# Reading the interface of a uS15c minibinder

The binder covers a largely helical face of the land-plant small ribosomal subunit protein uS15c, where hydrophobic side chains lie among lysines and arginines. All structures and binding outcomes here are computed, and none comes from an experiment.

Target: MIKNLSVHPSLVLKEQRGSVESQVCYLTSRVKKLTEHLDLHKRDYSSQRGLWKIVGKRKQLLIYLFKIDRIRYNNLIGELDIRGPR

Starting binder, 94 residues: GLPKVKSREDFQDAMDKLAEEAKDAEDFQESLEELFGAYEELKNSVEILDYDDGKLKVKLRPGDDSDENAVEGEEDVDAFIEMMSIMWDIYKNQ

The predicted pose of the binder on its target:
Amino acid sequence: MIKNLSVHPSLVLKEQRGSVESQVCYLTSRVKKLTEHLDLHKRDYSSQRGLWKIVGKRKQLLIYLFKIDRIRYNNLIGELDIRGPR
Amino acid sequence: GLPKVKSREDFQDAMDKLAEEAKDAEDFQESLEELFGAYEELKNSVEILDYDDGKLKVKLRPGDDSDENAVEGEEDVDAFIEMMSIMWDIYKNQ
């Protein structure tokens, strides 16, 4: 079951705008919306490229968070149901 | 060989194994195409130009073979796997 980002509003509220967690949460919401859109509009290649950029940006933020605070990283990926490192 | 994939999680696990075992871009490409199997649009959309130390250089051709709309770039392998897993999930019923 894909977790709905709206079920975890506390991450957005507690972290305030501009934090790494807030940005990752926002980008995760964007990933979910674009994925739902593409499921209905499979040939929307512009949206496909947008999704690629968003997934990449989110990964860069997660790499950064992993480097500076492993506990925040682990909490964030657990809350957002993001797959951890290989 | 690569396991038979029935779920997005199976696909991600297969991609993780592929990334761990691939020796170079050609090897990565061959294994990726085997994983895509009958999903022809996905096969035609991604070309692996280079693979080294957890980094990929890829050419993305959304929806066709032509280079007209192609985008090239370097990508973290984990981000690539996530993107491919999302695309697999979208196209699995085509």
């Amino acid at each position: 079951m894909i977790k709905n980002l709206s079920v975890h509003p506390s991450l957005v509220l507690k972290e305030q705008r501009g934090s790494v967690e807030s940005q990752v949460c926002y980008l995760t919401s964007r990933v979910k919306k674009l994925t739902e859109h593409l499921d209905l509009h499979k040939r929307d290649y512009s949206s496909q490229r947008g999704l690629w950029k968003i997934v990449g940006k989110r990964k860069q933020l997660l790499i950064y968070l992993f480097k500076i605070d492993r506990i925040r990283y682990n909490n964030l990926i657990g809350e957002l149901d993001i797959r951890g490192p290989r | 060989g690569l396991p038979k994939v029935k779920s997005r999680e199976d696909f991600q696990d297969a991609m993780d194994k592929l990334a761990e075992e691939a020796k170079d871009a050609e090897d990565f490409q061959e294994s990726l195409e085997e994983l895509f199997g009958a999903y022809e649009e996905l096969k035609n959309s991604v070309e692996i130009l280079d693979y080294d130390d957890g980094k990929l250089k890829v050419k993305l051709r959304p929806g066709d073979d032509s280079d007209e709309n192609a985008v090239e770039g370097e990508e973290d392998v984990d981000a690539f796997i996530e993107m491919m897993s999302i695309m697999w999930d979208i196209y699995k019923n085509q």

Substitutions are always in the binder. Each variant is compared with the parent sequence, meaning the best design so far.

## 1. I90T

Problem: How does I90T alter recognition of the target?

Solution: Predicted recognition worsens sharply. Ile90, in the binder's fourth helix, rests against the target's Thr35, Leu38 and Lys42. Threonine touches Asp39 and makes a backbone hydrogen bond to Lys42, but leaves Thr35 and Leu38. It is probably too small and polar for this patch.

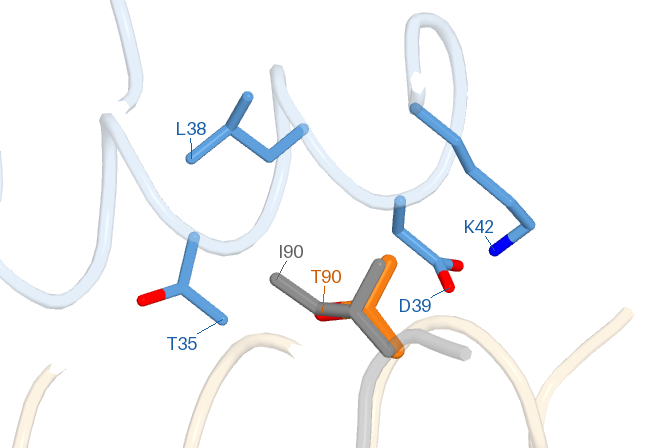
I90T near the target's Thr35, Leu38, Asp39 and Lys42, with the old side chain gray, the new one orange and target residues blue. In every panel, a dashed line is a polar contact in that particular model; the discussion ignores those that don't recur across predictions.

## 2. D16E+L60I+G63A

Problem: Does D16E+L60I+G63A hurt or help binding?

Solution: Neither, by prediction. The binder settles differently. Its Glu16 retains the salt bridge to the target's Arg83, strand position 60 trades the target's Trp52 for Tyr45, and loop position 63 stays peripheral. Salt bridges form to the target's Arg43 and Arg49 as those to Lys59 and Arg86 break, perhaps balancing out.

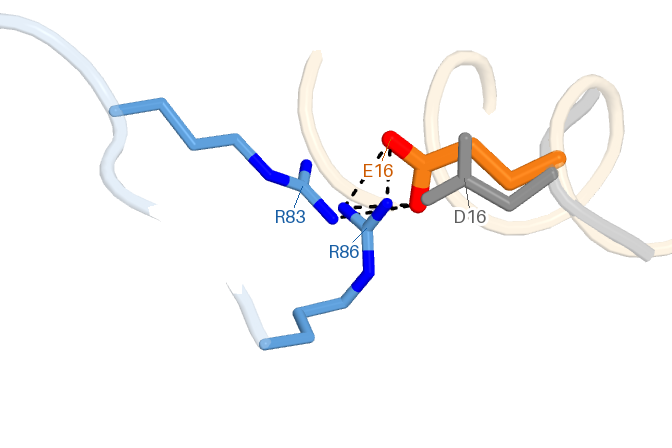
D16E near the target's Arg83 and Arg86, with the old binder laid onto the new pose.

## 3. I90M

Problem: Does I90M strengthen binding?

Solution: No, predicted binding gets weaker. Methionine keeps the target's Leu38 but loses Thr35 and Lys42, and the binder's Tyr91 loses its hydrogen bond to the target's Gln48. Isoleucine's branched shape seems to matter along with its hydrophobicity.

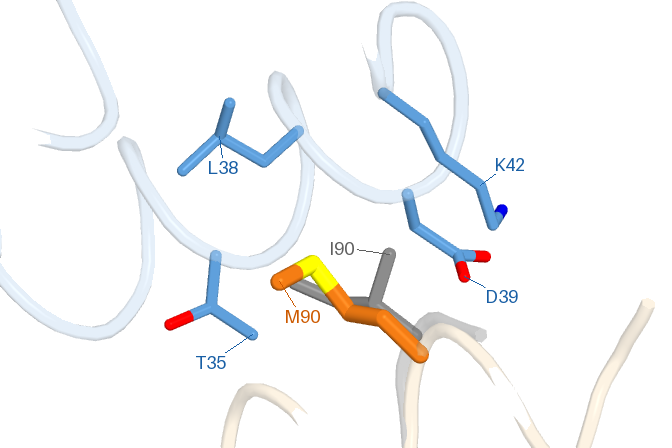
I90M near the target's Thr35, Leu38, Asp39 and Lys42.

## 4. E41D

Problem: Should E41D be avoided?

Solution: Not necessarily; it is predicted to be neutral. Glu41, in the binder's third helix, hydrogen-bonds to the target's Tyr45. The shorter aspartate makes no lasting contact, suggesting that this bond contributes little.

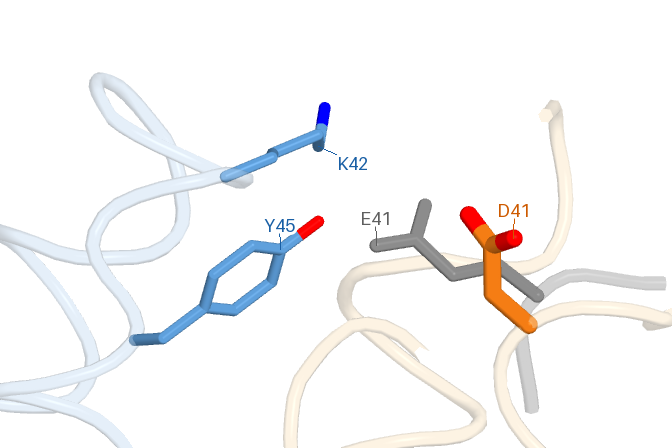
E41D near the target's Lys42 and Tyr45.

## 5. D78L

Problem: What effect does D78L have on recognition?

Solution: Predicted recognition suffers. Asp78, in the binder's fourth helix, forms salt bridges with the target's Lys59 and Arg86. Leucine still touches Lys59 but cannot pair with its charge, a likely disadvantage on this basic patch.

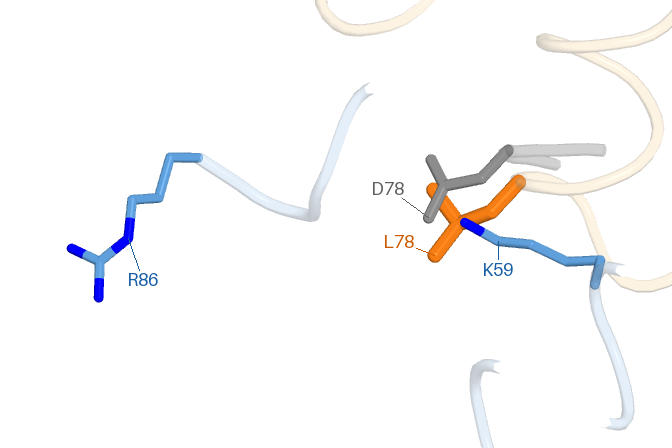
D78L near the target's Lys59 and Arg86.

## 6. D76N

Problem: Is the D76N variant affinity-enhancing, affinity-reducing or neutral?

Solution: It is predicted to reduce affinity. Asp76, on the binder's third strand, lies against the target's Lys59 and Ile63, while asparagine keeps only Lys59. The side chains are similar in size, so losing the negative charge near the lysine may be the cost.

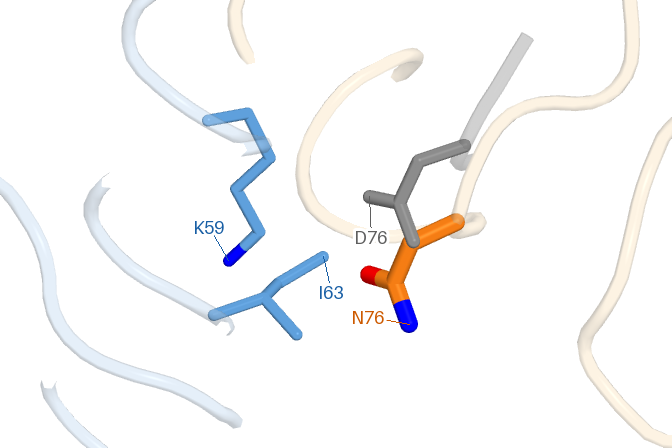
D76N near the target's Lys59 and Ile63.

## 7. E75M

Problem: How does E75M change the way the binder recognises the target?

Solution: Predicted recognition improves. Glu75, on the binder's third strand, touches and hydrogen-bonds to the target's Trp52. Methionine gives up the bond but keeps the contact, and its nonpolar chain plausibly suits the indole ring better. The binder's Met83 also reaches the target's Val55, although the salt bridge to Arg86 disappears. E75M enters the parent sequence.

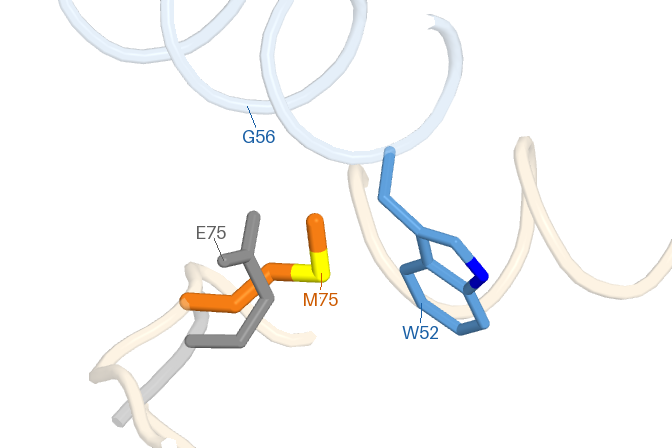
E75M near the target's Trp52 and Gly56.

## 8. F80Y+M83F+I86S

Problem: Is F80Y+M83F+I86S a help or a hindrance to binding?

Solution: It hurts predicted binding. In the binder's fourth helix, Tyr80 keeps the target's Trp52, Phe83 keeps Leu51 and Trp52 but loses Val55, and Ser86 leaves Thr35 and only grazes Leu51. Thinner hydrophobic contact may be responsible, but no substitution can be singled out.

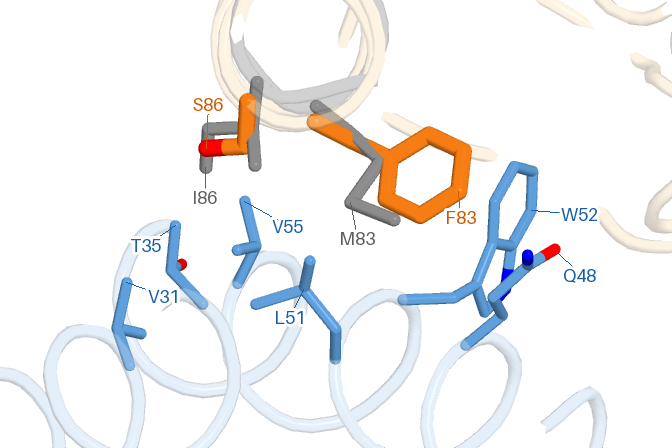
M83F and I86S near the target's Thr35, Leu51, Trp52 and Val55.

## 9. L60F+P62I+M87Q

Problem: Does L60F+P62I+M87Q tighten binding?

Solution: No, the prediction is far poorer, with no reliable placement of the binder. In the parent sequence, Leu60 meets the target's Trp52, Pro62 meets Tyr45 and Arg49, and Met87 meets Gln48. Added bulk, a looser loop or added polarity could each be at fault.

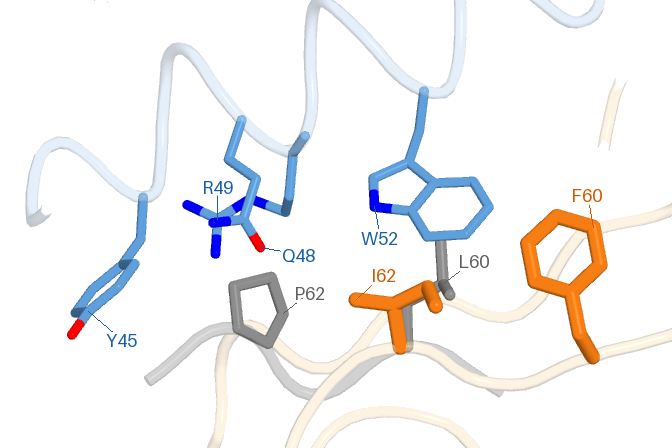
P62I and L60F near the target's Tyr45, Gln48, Arg49 and Trp52, with the variant laid onto the earlier pose.

## 10. F80D

Problem: Should F80D be avoided?

Solution: Yes, predicted binding drops steeply, and the binder's position becomes uncertain. Its Phe80 lies against the target's Trp52. A charge in this hydrophobic setting may disrupt the interface, the binder's own fold, or both.

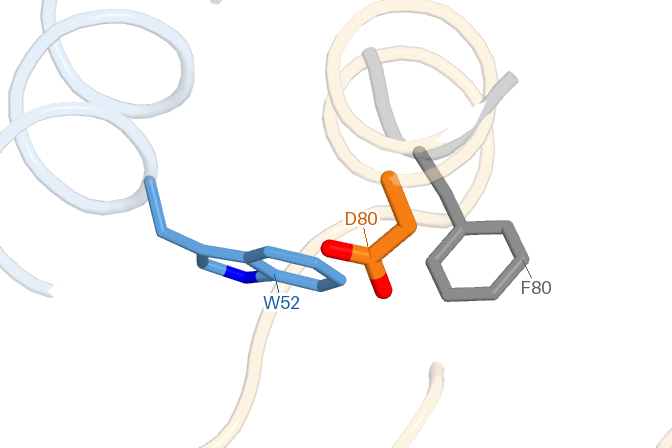
F80D near the target's Trp52.

## 11. Y91F

Problem: What does Y91F do to recognition?

Solution: Predicted recognition looks essentially the same. Tyr91, late in the binder's fourth helix, hydrogen-bonds to the target's Gln48 and the backbone of Lys42. Phenylalanine loses these bonds but still leans on Lys42, so the ring appears sufficient.

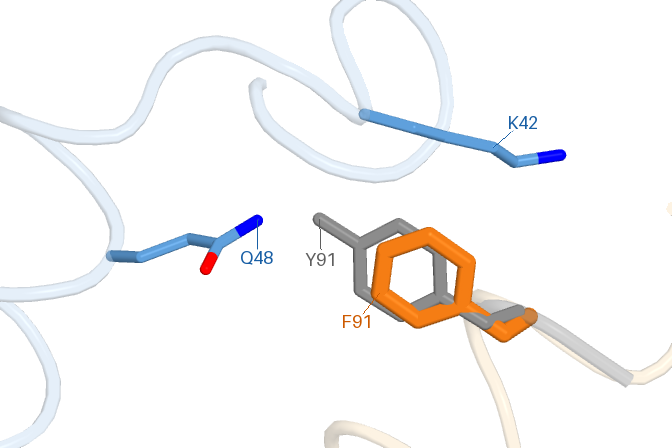
Y91F near the target's Lys42 and Gln48.

## 12. P62Q+M83Y+Y91F

Problem: Would you classify P62Q+M83Y+Y91F as affinity-enhancing, affinity-reducing or neutral?

Solution: Affinity-enhancing, in the model. The binder's Gln62 keeps the target's Tyr45 but releases Arg49, Tyr83 keeps Leu51 and Trp52 but releases Val55, and Phe91 stays on Lys42. The binder's Ala79 and Ile86 pick up the target's Val55 and Leu51, and its Glu41 pairs with Arg43, while its Phe80 and Met84 leave Trp52.

Y91F alone is neutral, so the gain probably involves the other substitutions, separately or in combination. All three join the parent sequence.

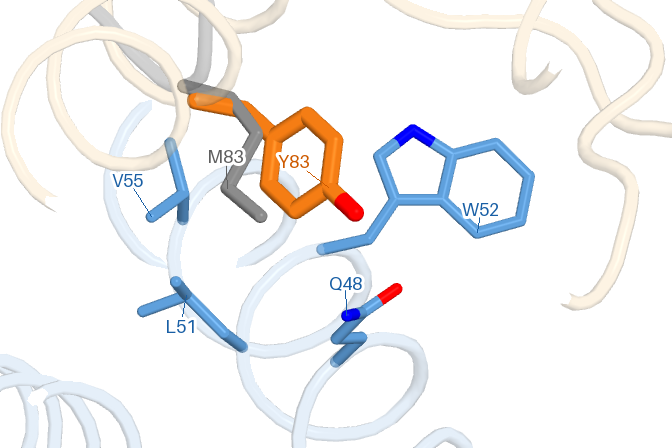
M83Y near the target's Gln48, Leu51, Trp52 and Val55.

## 13. D13Y+D16E+L60G

Problem: How does D13Y+D16E+L60G alter recognition?

Solution: Predicted recognition is about the same. In the binder's first helix, position 13 loses a marginal contact with the target's Arg83, while Glu16 preserves the salt bridge. Gly60 only brushes the target's Trp52, but the binder's Val46 and Val58 now reach that ring and may compensate.

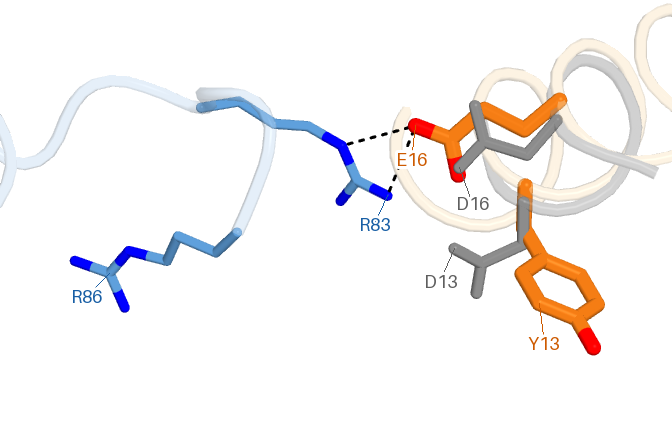
D16E and D13Y near the target's Arg83 and Arg86.

## 14. E82K

Problem: Does E82K help or hurt binding?

Solution: It hurts predicted binding severely, leaving no trustworthy bound arrangement. Glu82, in the binder's fourth helix, lies against the target's Val55 and forms a salt bridge with Arg58. Lysine presumably turns that attraction into repulsion.

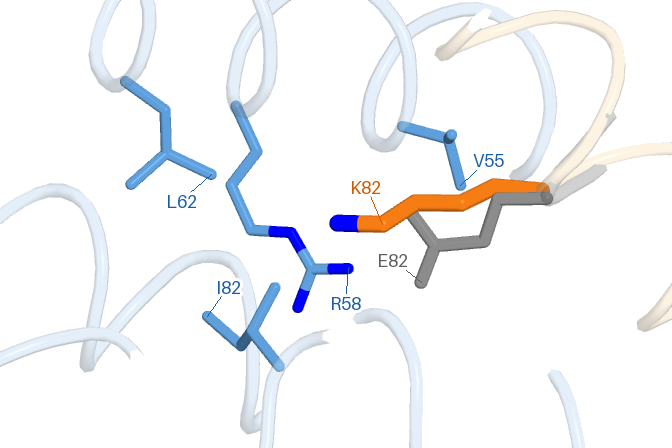
E82K near the target's Val55, Arg58, Leu62 and Ile82, with the variant laid onto the earlier pose.

## 15. D16N+Y83L+N93D

Problem: Does D16N+Y83L+N93D strengthen binding?

Solution: No, binding is predicted to weaken. The binder's Asn16 loses the salt bridge to the target's Arg83, and Asp93 loses a faint contact with Lys42. Leu83 touches the target's Leu51, Trp52 and Val55, but the binder's Ala79 and Ile86 let go of Val55 and Leu51. The lost charge pair and the rearranged packing are both possible causes.

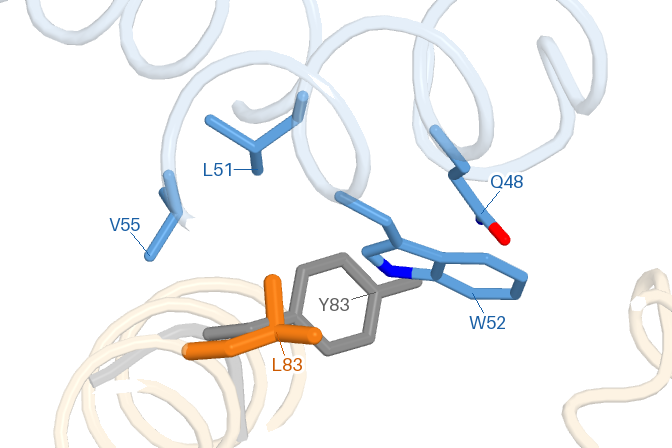
Y83L near the target's Gln48, Leu51, Trp52 and Val55.

## 16. D65G

Problem: Should D65G be avoided?

Solution: No, it boosts predicted binding. Neither side chain at this binder loop position holds a contact with the target, so any explanation is indirect. Glycine may let the loop relax, as the binder's Leu60 now reaches the target's Arg49. D65G is carried into the parent sequence.

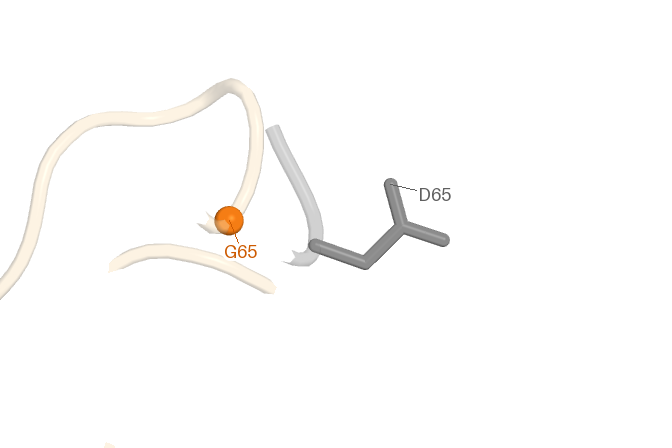
D65G, with no target residue close enough to be drawn.

## 17. D64G

Problem: How does D64G affect recognition?

Solution: Predicted recognition suffers. This binder loop position also stays clear of the target before and after. Contacts with the target's Arg83 and Lys42 appear elsewhere, so the contacts do not explain the decline.

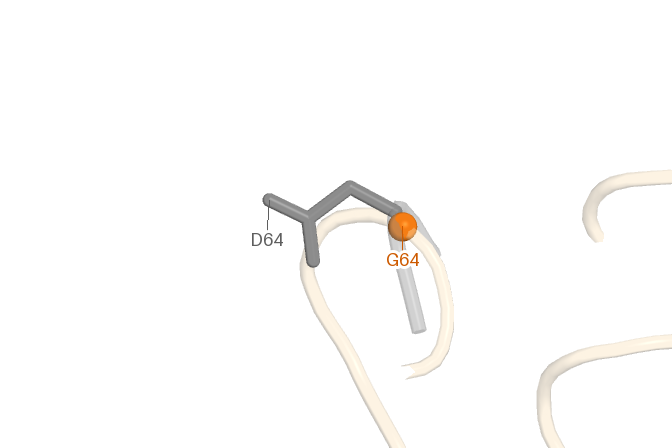
D64G, with no target residue near enough to appear.

## 18. D13E+Q62P+Y83A

Problem: Does D13E+Q62P+Y83A enhance affinity, reduce it or leave it unchanged?

Solution: It greatly reduces predicted affinity. The binder's position 13 remains off the target, and Pro62 keeps the target's Tyr45. Ala83 touches the target's Trp52 and Val55 but abandons Leu51, while the binder's Leu60 and Val71 lose Arg49 and Trp52. Removing the large ring is a plausible cause, though it is not tested alone.

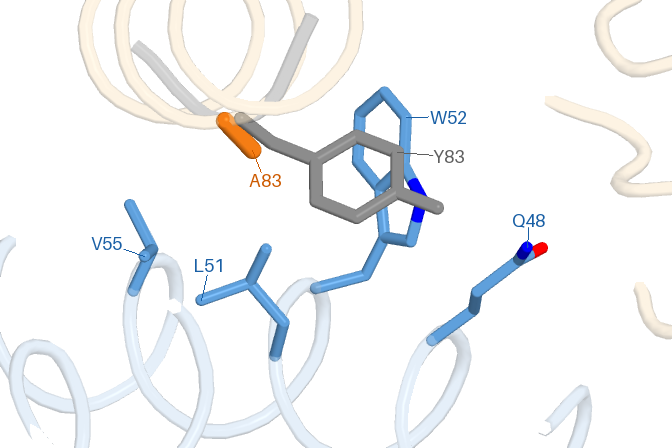
Y83A near the target's Gln48, Leu51, Trp52 and Val55.

## What this target wants from a binder

The best design is variant 16, which carries P62Q+D65G+E75M+M83Y+Y91F. It is predicted to bind far better than the start, and its interface is modelled with confidence.

Final binder: GLPKVKSREDFQDAMDKLAEEAKDAEDFQESLEELFGAYEELKNSVEILDYDDGKLKVKLRQGDGSDENAVEGEMDVDAFIEYMSIMWDIFKNQ

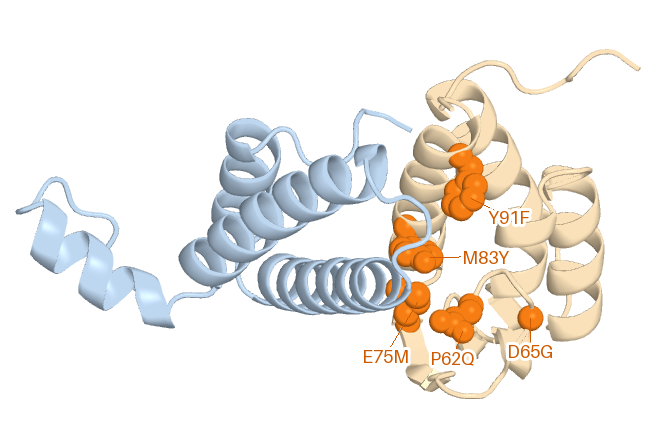
The final complex, with the target pale blue, the binder pale orange and side chains that differ from the start as orange spheres.

The predictions favor hydrophobic cover around the target's Trp52 and Leu51, supplied by the binder's Leu60, Val71, Met75, Tyr83 and Ile86. Methionine beats glutamate at binder position 75, while support for Tyr83 and Gln62 comes only from combined substitutions. The binder's branched Ile90 suits the target's Leu38 and Lys42, and an aromatic ring at binder position 91 needs no hydroxyl.

They also favor acidic side chains at binder positions 76, 78 and 82, facing the target's Lys59 and Arg58. In the binder's loop, glycine is preferred at 65 and aspartate at 64.

The predictions argue against a positive charge at binder position 82, aspartate at 80, removing the charge at 76 or 78, and threonine or methionine at 90.